The target is the single-stranded DNA-binding protein of Salmonella enterica: MKRMAAQITAYGLLVEEPQTKTARNGAKMAVSRLAVYLPCDSSRNGQTTLWLSLVAFGEQADTLTGHRKGDVIIVSGGMRSARRRGKNGKVIRGYQVSADIIEPYRATGTQEATAQA

The starting binder is a nanobody, numbered sequentially along its chain: QLQLQESGPGLVKPSETLSLTCTVSGGSVSDRNYLWGWIRQPPGKGLEWIGHISYRGNTIYNPSLENRVTISVDTSKNQFSLKLSSVTAADTAVYYCARAALSDPDNLHRGQGTLVTVSS

Computed backbone of the complex, before any changes:
Amino acid sequence: MKRMAAQITAYGLLVEEPQTKTARNGAKMAVSRLAVYLPCDSSRNGQTTLWLSLVAFGEQADTLTGHRKGDVIIVSGGMRSARRRGKNGKVIRGYQVSADIIEPYRATGTQEATAQA
Amino acid sequence: QLQLQESGPGLVKPSETLSLTCTVSGGSVSDRNYLWGWIRQPPGKGLEWIGHISYRGNTIYNPSLENRVTISVDTSKNQFSLKLSSVTAADTAVYYCARAALSDPDNLHRGQGTLVTVSS
Repeated sequence: MKRMAAQITAYGLLVEEPQTKTARNGAKMAVSRLAVYLPCDSSRNGQTTLWLSLVAFGEQADTLTGHRKGDVIIVSGGMRSARRRGKNGKVIRGYQVSADIIEPYRATGTQEATAQA
Repeated sequence: QLQLQESGPGLVKPSETLSLTCTVSGGSVSDRNYLWGWIRQPPGKGLEWIGHISYRGNTIYNPSLENRVTISVDTSKNQFSLKLSSVTAADTAVYYCARAALSDPDNLHRGQGTLVTVSS
């Protein structure tokens, strides 16, 4: 019996430029990382961050690579636990989302930063 | 050394717009490694995150406030601002501006805070 993966819909901020990759089966894929800022009145700053590693395939990979670091997006897909080794050698637990849906998030508008170099 | 200083009226009438500015020294609001944002603490309550703006001008807001909040940047003055519309007494709080690292939002630096009272 196949275990059902968790499903998540979340919006957050891309903290890495999306990168195109090729999956083991040759399919187009893309990866990035999403910071989901959650209100949390028990934390010292009123929020906590849920880190999600994003992976997308095919058309969704094209959609993801159309975004840039600093963009806010909505993602929907299956979520699984993932482990990685941090800079100091410690194992860090995180989550990965296979993004089936990727949409731009349209918040109340604000202008881009005016410091255009 | 990075310093953040909140400024703006300490008293706002109900239904009007609360407007605050944060002046940044020892850093730049255009720095691509940081987010700039606002937190508040109502009297006797925990901290409430309001939102952040990135160097690209993209914003992410606390969903409970997003209909009333605008955060913006003025690069020429090295400042960022908060506007919160249609205020009520529930918006009385100490307001803090803050800098958060884009890749490590727990690395937060905040100002001293300024009390804004919403009262007739």

Every structure and effect on binding below is a computed prediction, a plausible estimate that has not been measured.

## Leu35His and Tyr61Glu

In the starting binder, our first baseline, Leu35 in CDR1 rests against target Leu13 and Tyr37, while Tyr61 in CDR2 touches target Ala107. What happens with the swaps Leu35His and Tyr61Glu?

The design is inferior by the score and has no reliable predicted pose. Polar histidine may suit the hydrophobic patch poorly, but either swap could be responsible.

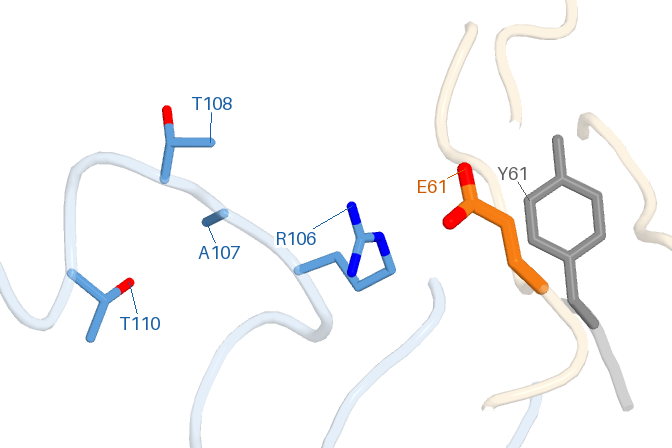
Tyr61Glu is shown near target Arg106, Ala107 and Thr108, with the old side chain gray, the new one orange and target residues blue. In every panel, a dashed line is a polar contact in that particular model; the text goes by what most predictions agree on, which may be fewer bonds.

## Tyr55His and Leu102Met

Binder Tyr55 in CDR2 grazes target Lys69, and Leu102 in CDR3 lies against target Leu13, Val15 and Lys69. Do Tyr55His and Leu102Met help or hurt?

They bring a predicted gain, and both enter the baseline. Met102 keeps the same partners, and His55 brushes target Lys69 and Gly70. Binder Asn33 gains a hydrogen bond to Lys69, and binder Asn58 another to the Gly70 backbone. A smaller ring and a more flexible chain may together let the loops settle against this region.

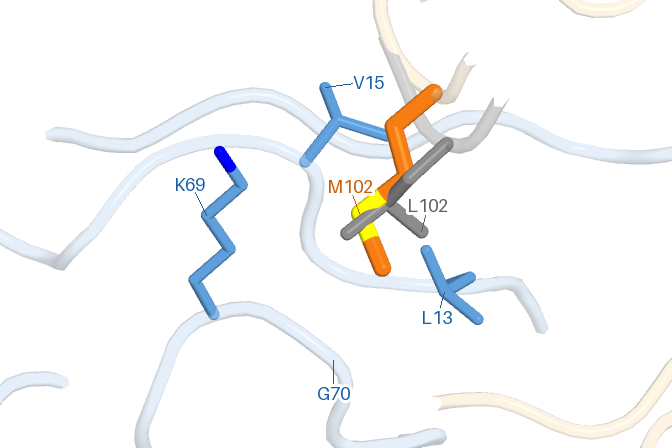
Leu102Met is shown with target Leu13, Val15, Lys69 and Gly70.

## Tyr61Trp and Met102Trp

Binder Tyr61 touches target Ala107, and binder Met102 covers target Leu13, Val15 and Lys69. How do the larger rings of Tyr61Trp and Met102Trp fare?

The result is a predicted loss. Trp102 reaches target Gly70 as well, and the Trp61 backbone hydrogen-bonds to target Tyr11. However, binder Asn33 loses its bond to Lys69, and binder Ser54 no longer rests on Gly70. The added bulk may displace useful neighbors.

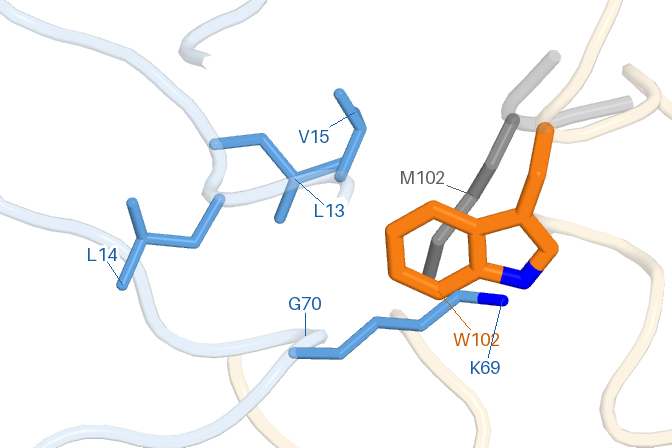
Met102Trp appears beside target Leu13, Val15, Lys69 and Gly70.

## Ile60Trp and Met102Glu

Ile60 in CDR2 sits among target Gly12, Tyr37 and Val72, while binder Met102 meets target Leu13, Val15 and Lys69. What follows from Ile60Trp with Met102Glu?

The design is far inferior by the score and cannot be placed confidently on the target. Tryptophan may be too large for the site, and glutamate's charge may be costly beside hydrophobic residues despite the nearby lysine. The pairing leaves these effects unresolved.

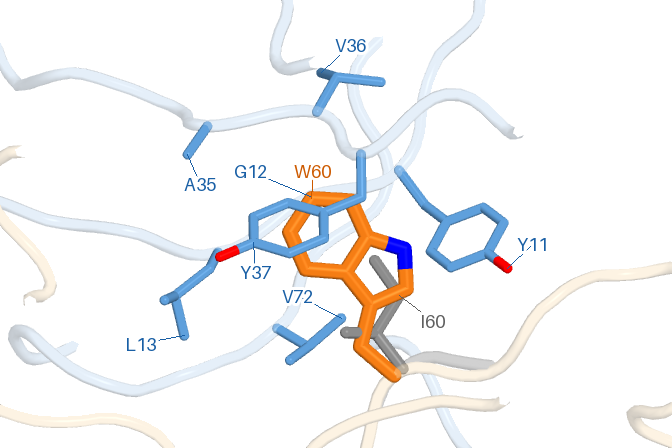
Ile60Trp is drawn among target Tyr11, Gly12, Tyr37 and Val72.

## Ser54His and Ile60Met

Ser54 in CDR2 touches target Gly70 and hydrogen-bonds to its backbone, and binder Ile60 contacts target Gly12, Tyr37 and Val72. Where do Ser54His and Ile60Met leave the design?

They leave it inferior by the score. Met60 retains those partners and adds target Tyr11, but His54 finds no lasting contact. Binder Arg56 also loses its salt bridge to target Asp71, suggesting that the pair disturbs how CDR2 sits.

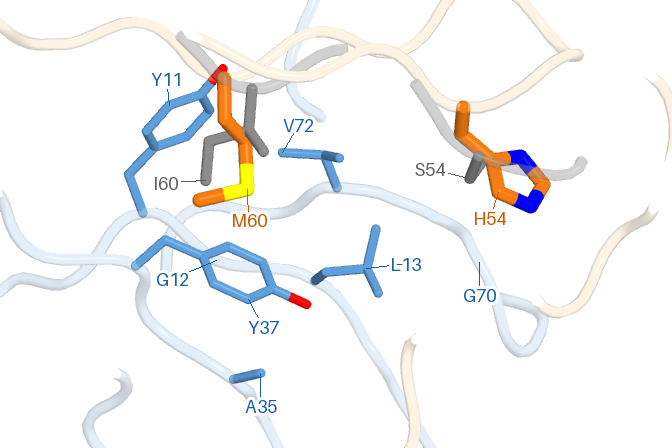
Ile60Met and Ser54His are shown with target Tyr11, Tyr37, Gly70 and Val72.

## Leu35Met and Arg56His

Binder Leu35 leans on target Leu13 and Tyr37. Arg56 in CDR2 forms a salt bridge with target Asp71 and touches target Gly70 and the similarly charged Arg68. What do Leu35Met and Arg56His do?

They produce a predicted loss. Met35 keeps leucine's partners, while His56 touches Gly70 and hydrogen-bonds to Asp71. Giving up the salt bridge probably costs more than is saved by easing repulsion from Arg68, though Met35 may contribute.

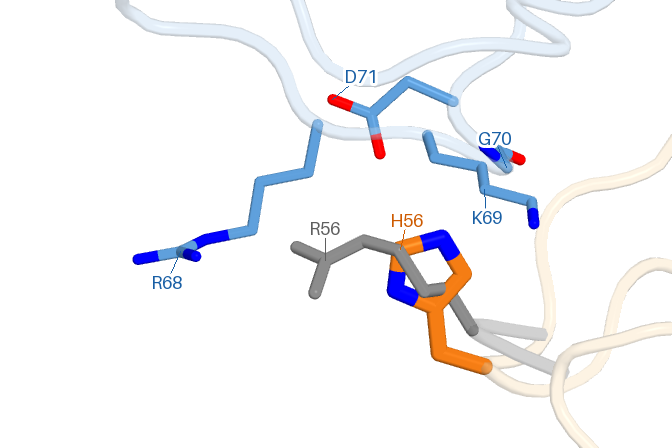
Arg56His is shown near target Arg68, Gly70 and Asp71.

## Pro105Leu and Leu108Tyr

In CDR3, Pro105 nestles against target Tyr37, Thr49 and Trp51, and Leu108 touches target Asn45. How does the design respond to Pro105Leu and Leu108Tyr?

By the score, it is inferior. Leu105 keeps the aromatic partners but loses Thr49, and Tyr108 only skims Tyr37. Proline restricts the backbone and fits well against aromatic rings, so replacing it may loosen the loop.

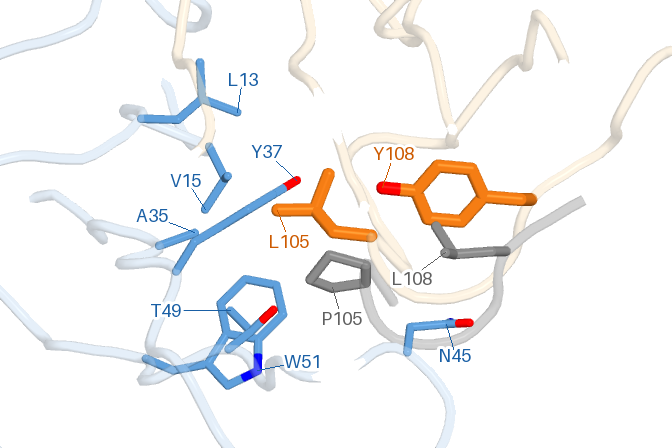
Pro105Leu and Leu108Tyr appear with target Tyr37, Asn45, Thr49 and Trp51.

## His52Phe and Arg56His

His52 in CDR2 makes faint contact with target Gln47, while binder Arg56 meets target Arg68, Gly70 and Asp71. What if His52Phe accompanies Arg56His?

The predicted loss is large, and no dependable pose emerges. Arg56His did less harm alongside Leu35Met, which hints that position 52 dislikes phenylalanine, a larger ring without histidine's hydrogen-bonding nitrogens.

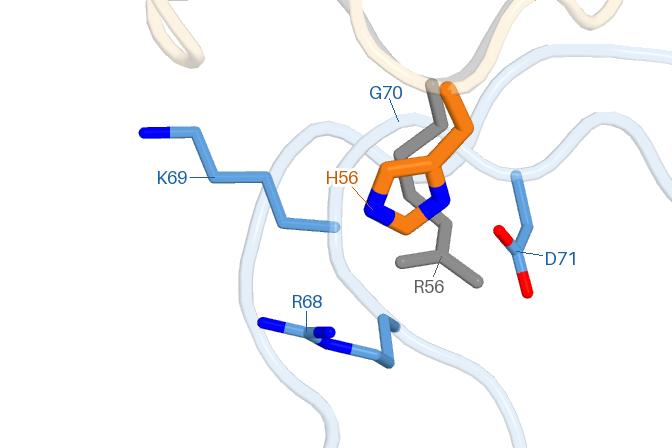
Arg56His is drawn beside target Arg68, Lys69, Gly70 and Asp71.

## Arg32Asn, Arg56Ser and Gly57Leu

Binder Arg32 in CDR1 and Arg56 form salt bridges with target Glu17 and Asp71 respectively, yet lie near the target's positive Lys69 and Arg68. Binder Gly57 grazes target Ala113. What is the net effect of Arg32Asn, Arg56Ser and Gly57Leu?

It is a predicted loss. Asn32 just reaches Lys69, Ser56 hydrogen-bonds to the backbone of target Gly70, and Leu57 has no consistent partner. The missing salt bridges are a likely cause.

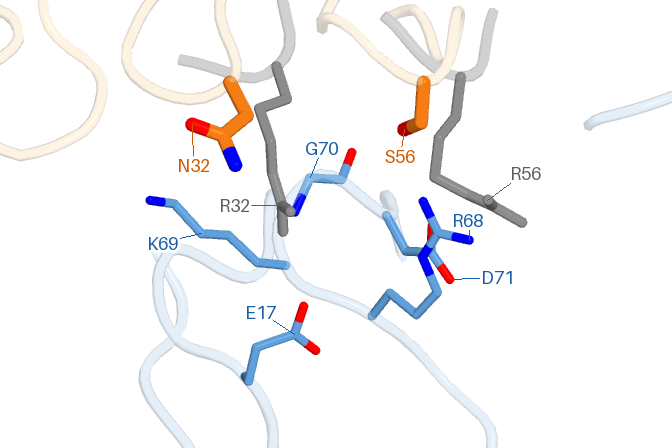
Arg56Ser and Arg32Asn are shown with target Glu17, Arg68, Lys69 and Asp71.

## Gly57Ser and Tyr61Lys

Binder Gly57 scarcely meets target Ala113, and binder Tyr61 rests on target Ala107. Which way do Gly57Ser and Tyr61Lys move the design?

It stays about level by the score, so the baseline stands. Ser57 brushes target Gln111 and Thr114, and Lys61 hydrogen-bonds through its backbone to target Tyr11. Such a bond needs no particular side chain, which may explain the tolerance here.

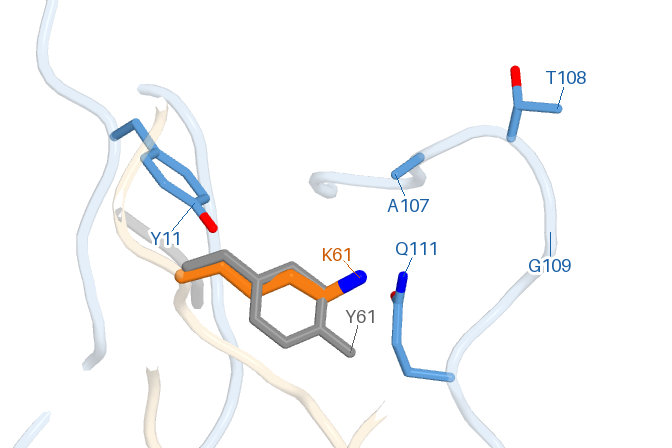
Tyr61Lys appears near target Tyr11, Ala107 and Gln111.

## Asn58Ile and Ile60Asp

Asn58 in CDR2 hydrogen-bonds to target Asp71 and the Gly70 backbone and touches target Val72. Binder Ile60 lies against target Gly12, Tyr37 and Val72. What comes of Asn58Ile and Ile60Asp?

A large predicted loss follows, with no trustworthy pose. Isoleucine's side chain cannot make asparagine's hydrogen bonds, and aspartate brings charge into a largely nonpolar site. Both mismatches plausibly matter.

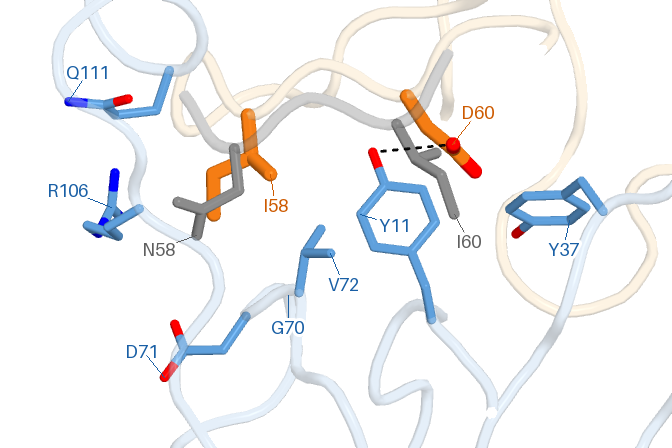
Ile60Asp and Asn58Ile are drawn with target Tyr37, Gly70, Asp71 and Val72.

## Asn33Asp and Ser54Phe

Asn33 in CDR1 hydrogen-bonds to target Lys69, and binder Ser54 to the backbone of target Gly70. How do Asn33Asp and Ser54Phe compare?

This design is superior by the score and becomes the baseline. Asp33 forms a salt bridge with Lys69, while Phe54 lies on Gly70 without serine's hydrogen bond. Binder Arg56 gains a bond to the Lys69 backbone, and binder Asp106 adds contacts with target Thr48 and Thr49. Charge pairing and a flat ring over exposed glycine may both help.

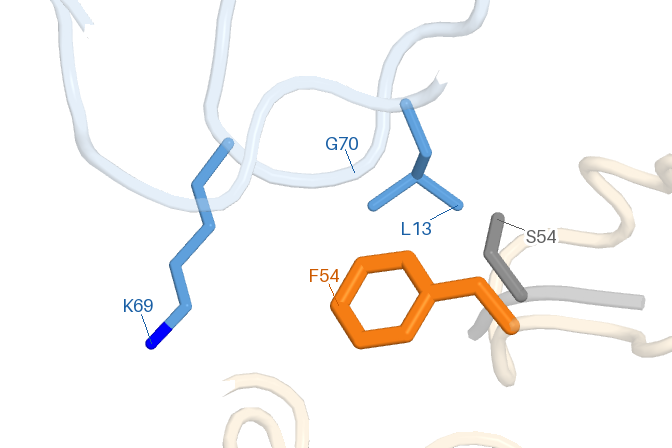
Ser54Phe is shown beside target Leu13, Lys69 and Gly70.

## Met102Phe and Asp104Asn

Binder Met102 now touches target Leu13 and Lys69, while Asp104 in CDR3 has no regular partner. What do Met102Phe and Asp104Asn bring?

They bring a predicted loss. Phe102 adds target Val15 and Gly70, and Asn104 grazes target Trp51, but binder Asp33 loses its salt bridge to Lys69. As with tryptophan, a ring at 102 seems to interfere with that neighboring interaction.

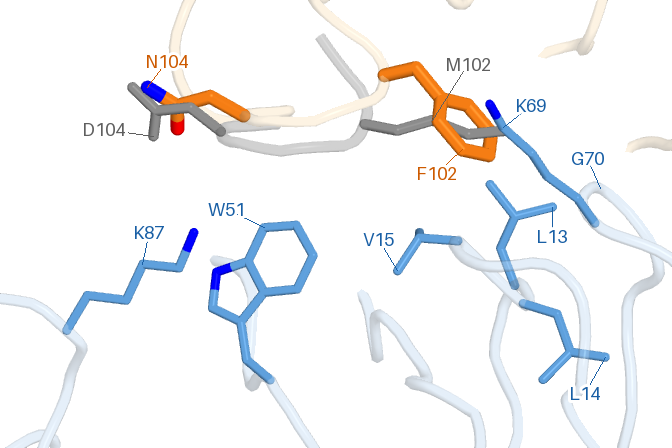
Met102Phe and Asp104Asn appear with target Leu13, Val15, Trp51 and Lys69.

## Gly57Leu and Pro105Leu

Binder Gly57 now makes no lasting contact, and binder Pro105 sits against target Tyr37, Thr49 and Trp51. What happens with Gly57Leu and Pro105Leu together?

The design is far inferior by the score. Leu57 only skims target Gln111, Leu105 again loses Thr49, and the salt bridge from binder Asp33 to target Lys69 disappears. Glycine and proline both shape backbones in ways leucine cannot, so both loops may be distorted.

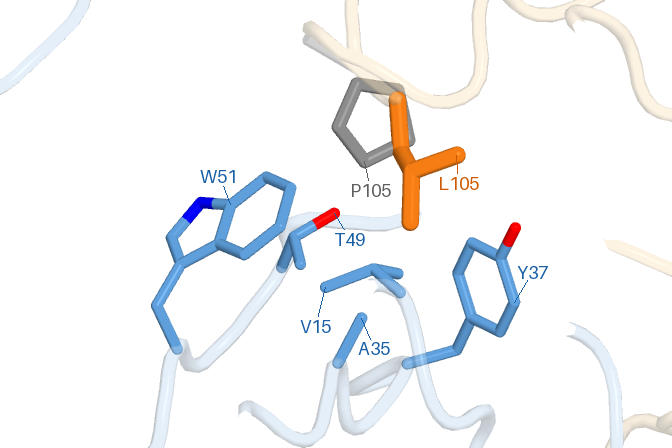
Pro105Leu is drawn near target Tyr37, Thr49 and Trp51.

## Arg56Tyr and Asp106Ile

Binder Arg56 pairs with target Asp71 and bonds to the Lys69 backbone. Asp106 in CDR3 hydrogen-bonds to target Gln47 and Thr49 and, through its backbone, to target Asn45. How do Arg56Tyr and Asp106Ile fare?

The predicted loss is large, and the binder's placement becomes uncertain. Removing well-matched polar side chains from both loops probably leaves too little to orient it.

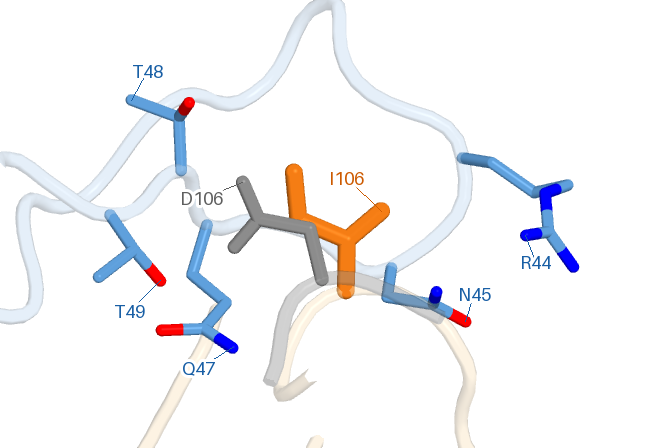
Asp106Ile is shown with target Asn45, Gln47, Thr48 and Thr49.

## Thr59Ala, Ser103Val and Leu108Ser

Thr59 in CDR2 lightly touches target Val72, Ala107 and Thr108. In CDR3, Ser103 grazes target Trp51, and Leu108 rests on target Asn45. What results from Thr59Ala, Ser103Val and Leu108Ser?

A predicted gain carries all three into the baseline. Their own contacts are faint: Ala59 with target Val72, Val103 with target Trp51 and Lys87, and Ser108 with target Arg44 and Asn45. Elsewhere, binder Ile39 and Trp49 gain contact with target Asn45 and Gly46 respectively, and binder His52 hydrogen-bonds to target Gln47. The swapped residues' contacts do not explain the gain, which may be indirect.

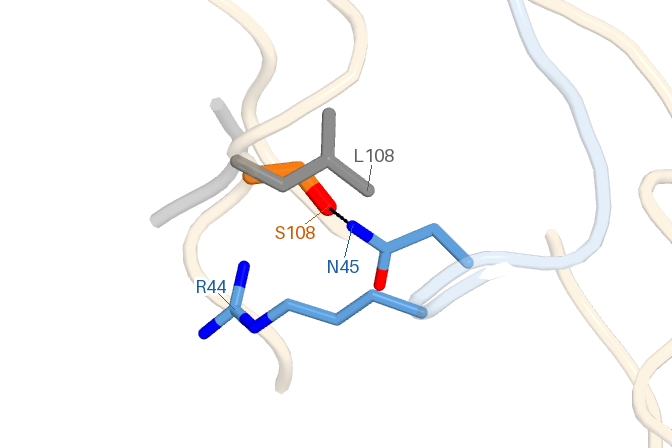
Leu108Ser appears beside target Arg44 and Asn45.

## Phe54Thr and Tyr61Val

Binder Phe54 lies on target Gly70, while binder Tyr61 touches target Ala107 and bonds through its backbone to target Tyr11. Do Phe54Thr and Tyr61Val help or hurt?

The design is inferior by the score. Thr54 adds contact with target Leu13 and a hydrogen bond to the Gly70 backbone, and Val61 keeps the Tyr11 bond but loses Ala107. The pose shifts, and binder Arg32, His52 and Arg56 lose hydrogen bonds, which may outweigh the new contacts.

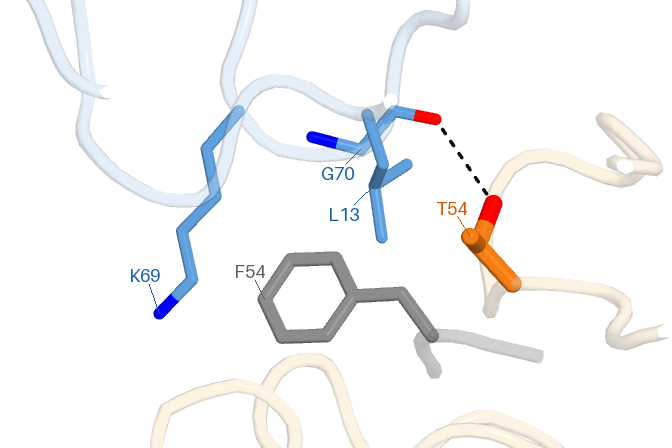
Phe54Thr is drawn with target Leu13, Lys69 and Gly70.

## What the predictions favor

The best design carries Asn33Asp, Ser54Phe, Tyr55His, Thr59Ala, Leu102Met, Ser103Val and Leu108Ser. It is far superior to the start by the score, and its interface is predicted with moderate confidence.

Its sequence is: QLQLQESGPGLVKPSETLSLTCTVSGGSVSDRDYLWGWIRQPPGKGLEWIGHIFHRGNAIYNPSLENRVTISVDTSKNQFSLKLSSVTAADTAVYYCARAAMVDPDNSHRGQGTLVTVSS

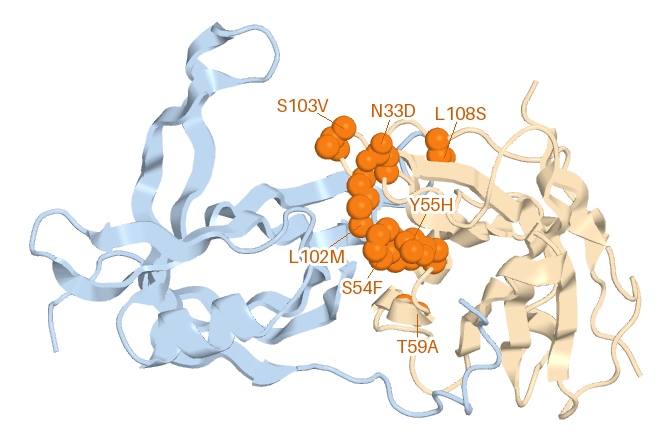
The whole final complex shows the target in pale blue and the binder in pale orange, with side chains that differ from the start as orange spheres.

Because the swaps come in groups, preferences at single positions are inferences. Around target Lys69, Gly70 and Asp71, the predictions favor complementary charges from binder Asp33 and Arg56, supported by Phe54, Asn58 and a flexible Met102. Against the target strands bearing Leu13, Tyr37 and Val72, they favor medium-sized hydrophobic side chains, especially binder Ile60, with Leu35 retained and framework Trp49 alongside. Along target Asn45 to Trp51, they favor the binder's rigid Pro105 and hydrogen bonds from its His52 and Asp106.

The predictions discourage aromatic rings or negative charge at binder position 102, a large ring or negative charge at 60, leucine at 57 or 105, and replacing Arg56 or Asp106. Extra contact at one position is seldom favored when it costs the salt bridges and hydrogen bonds nearby.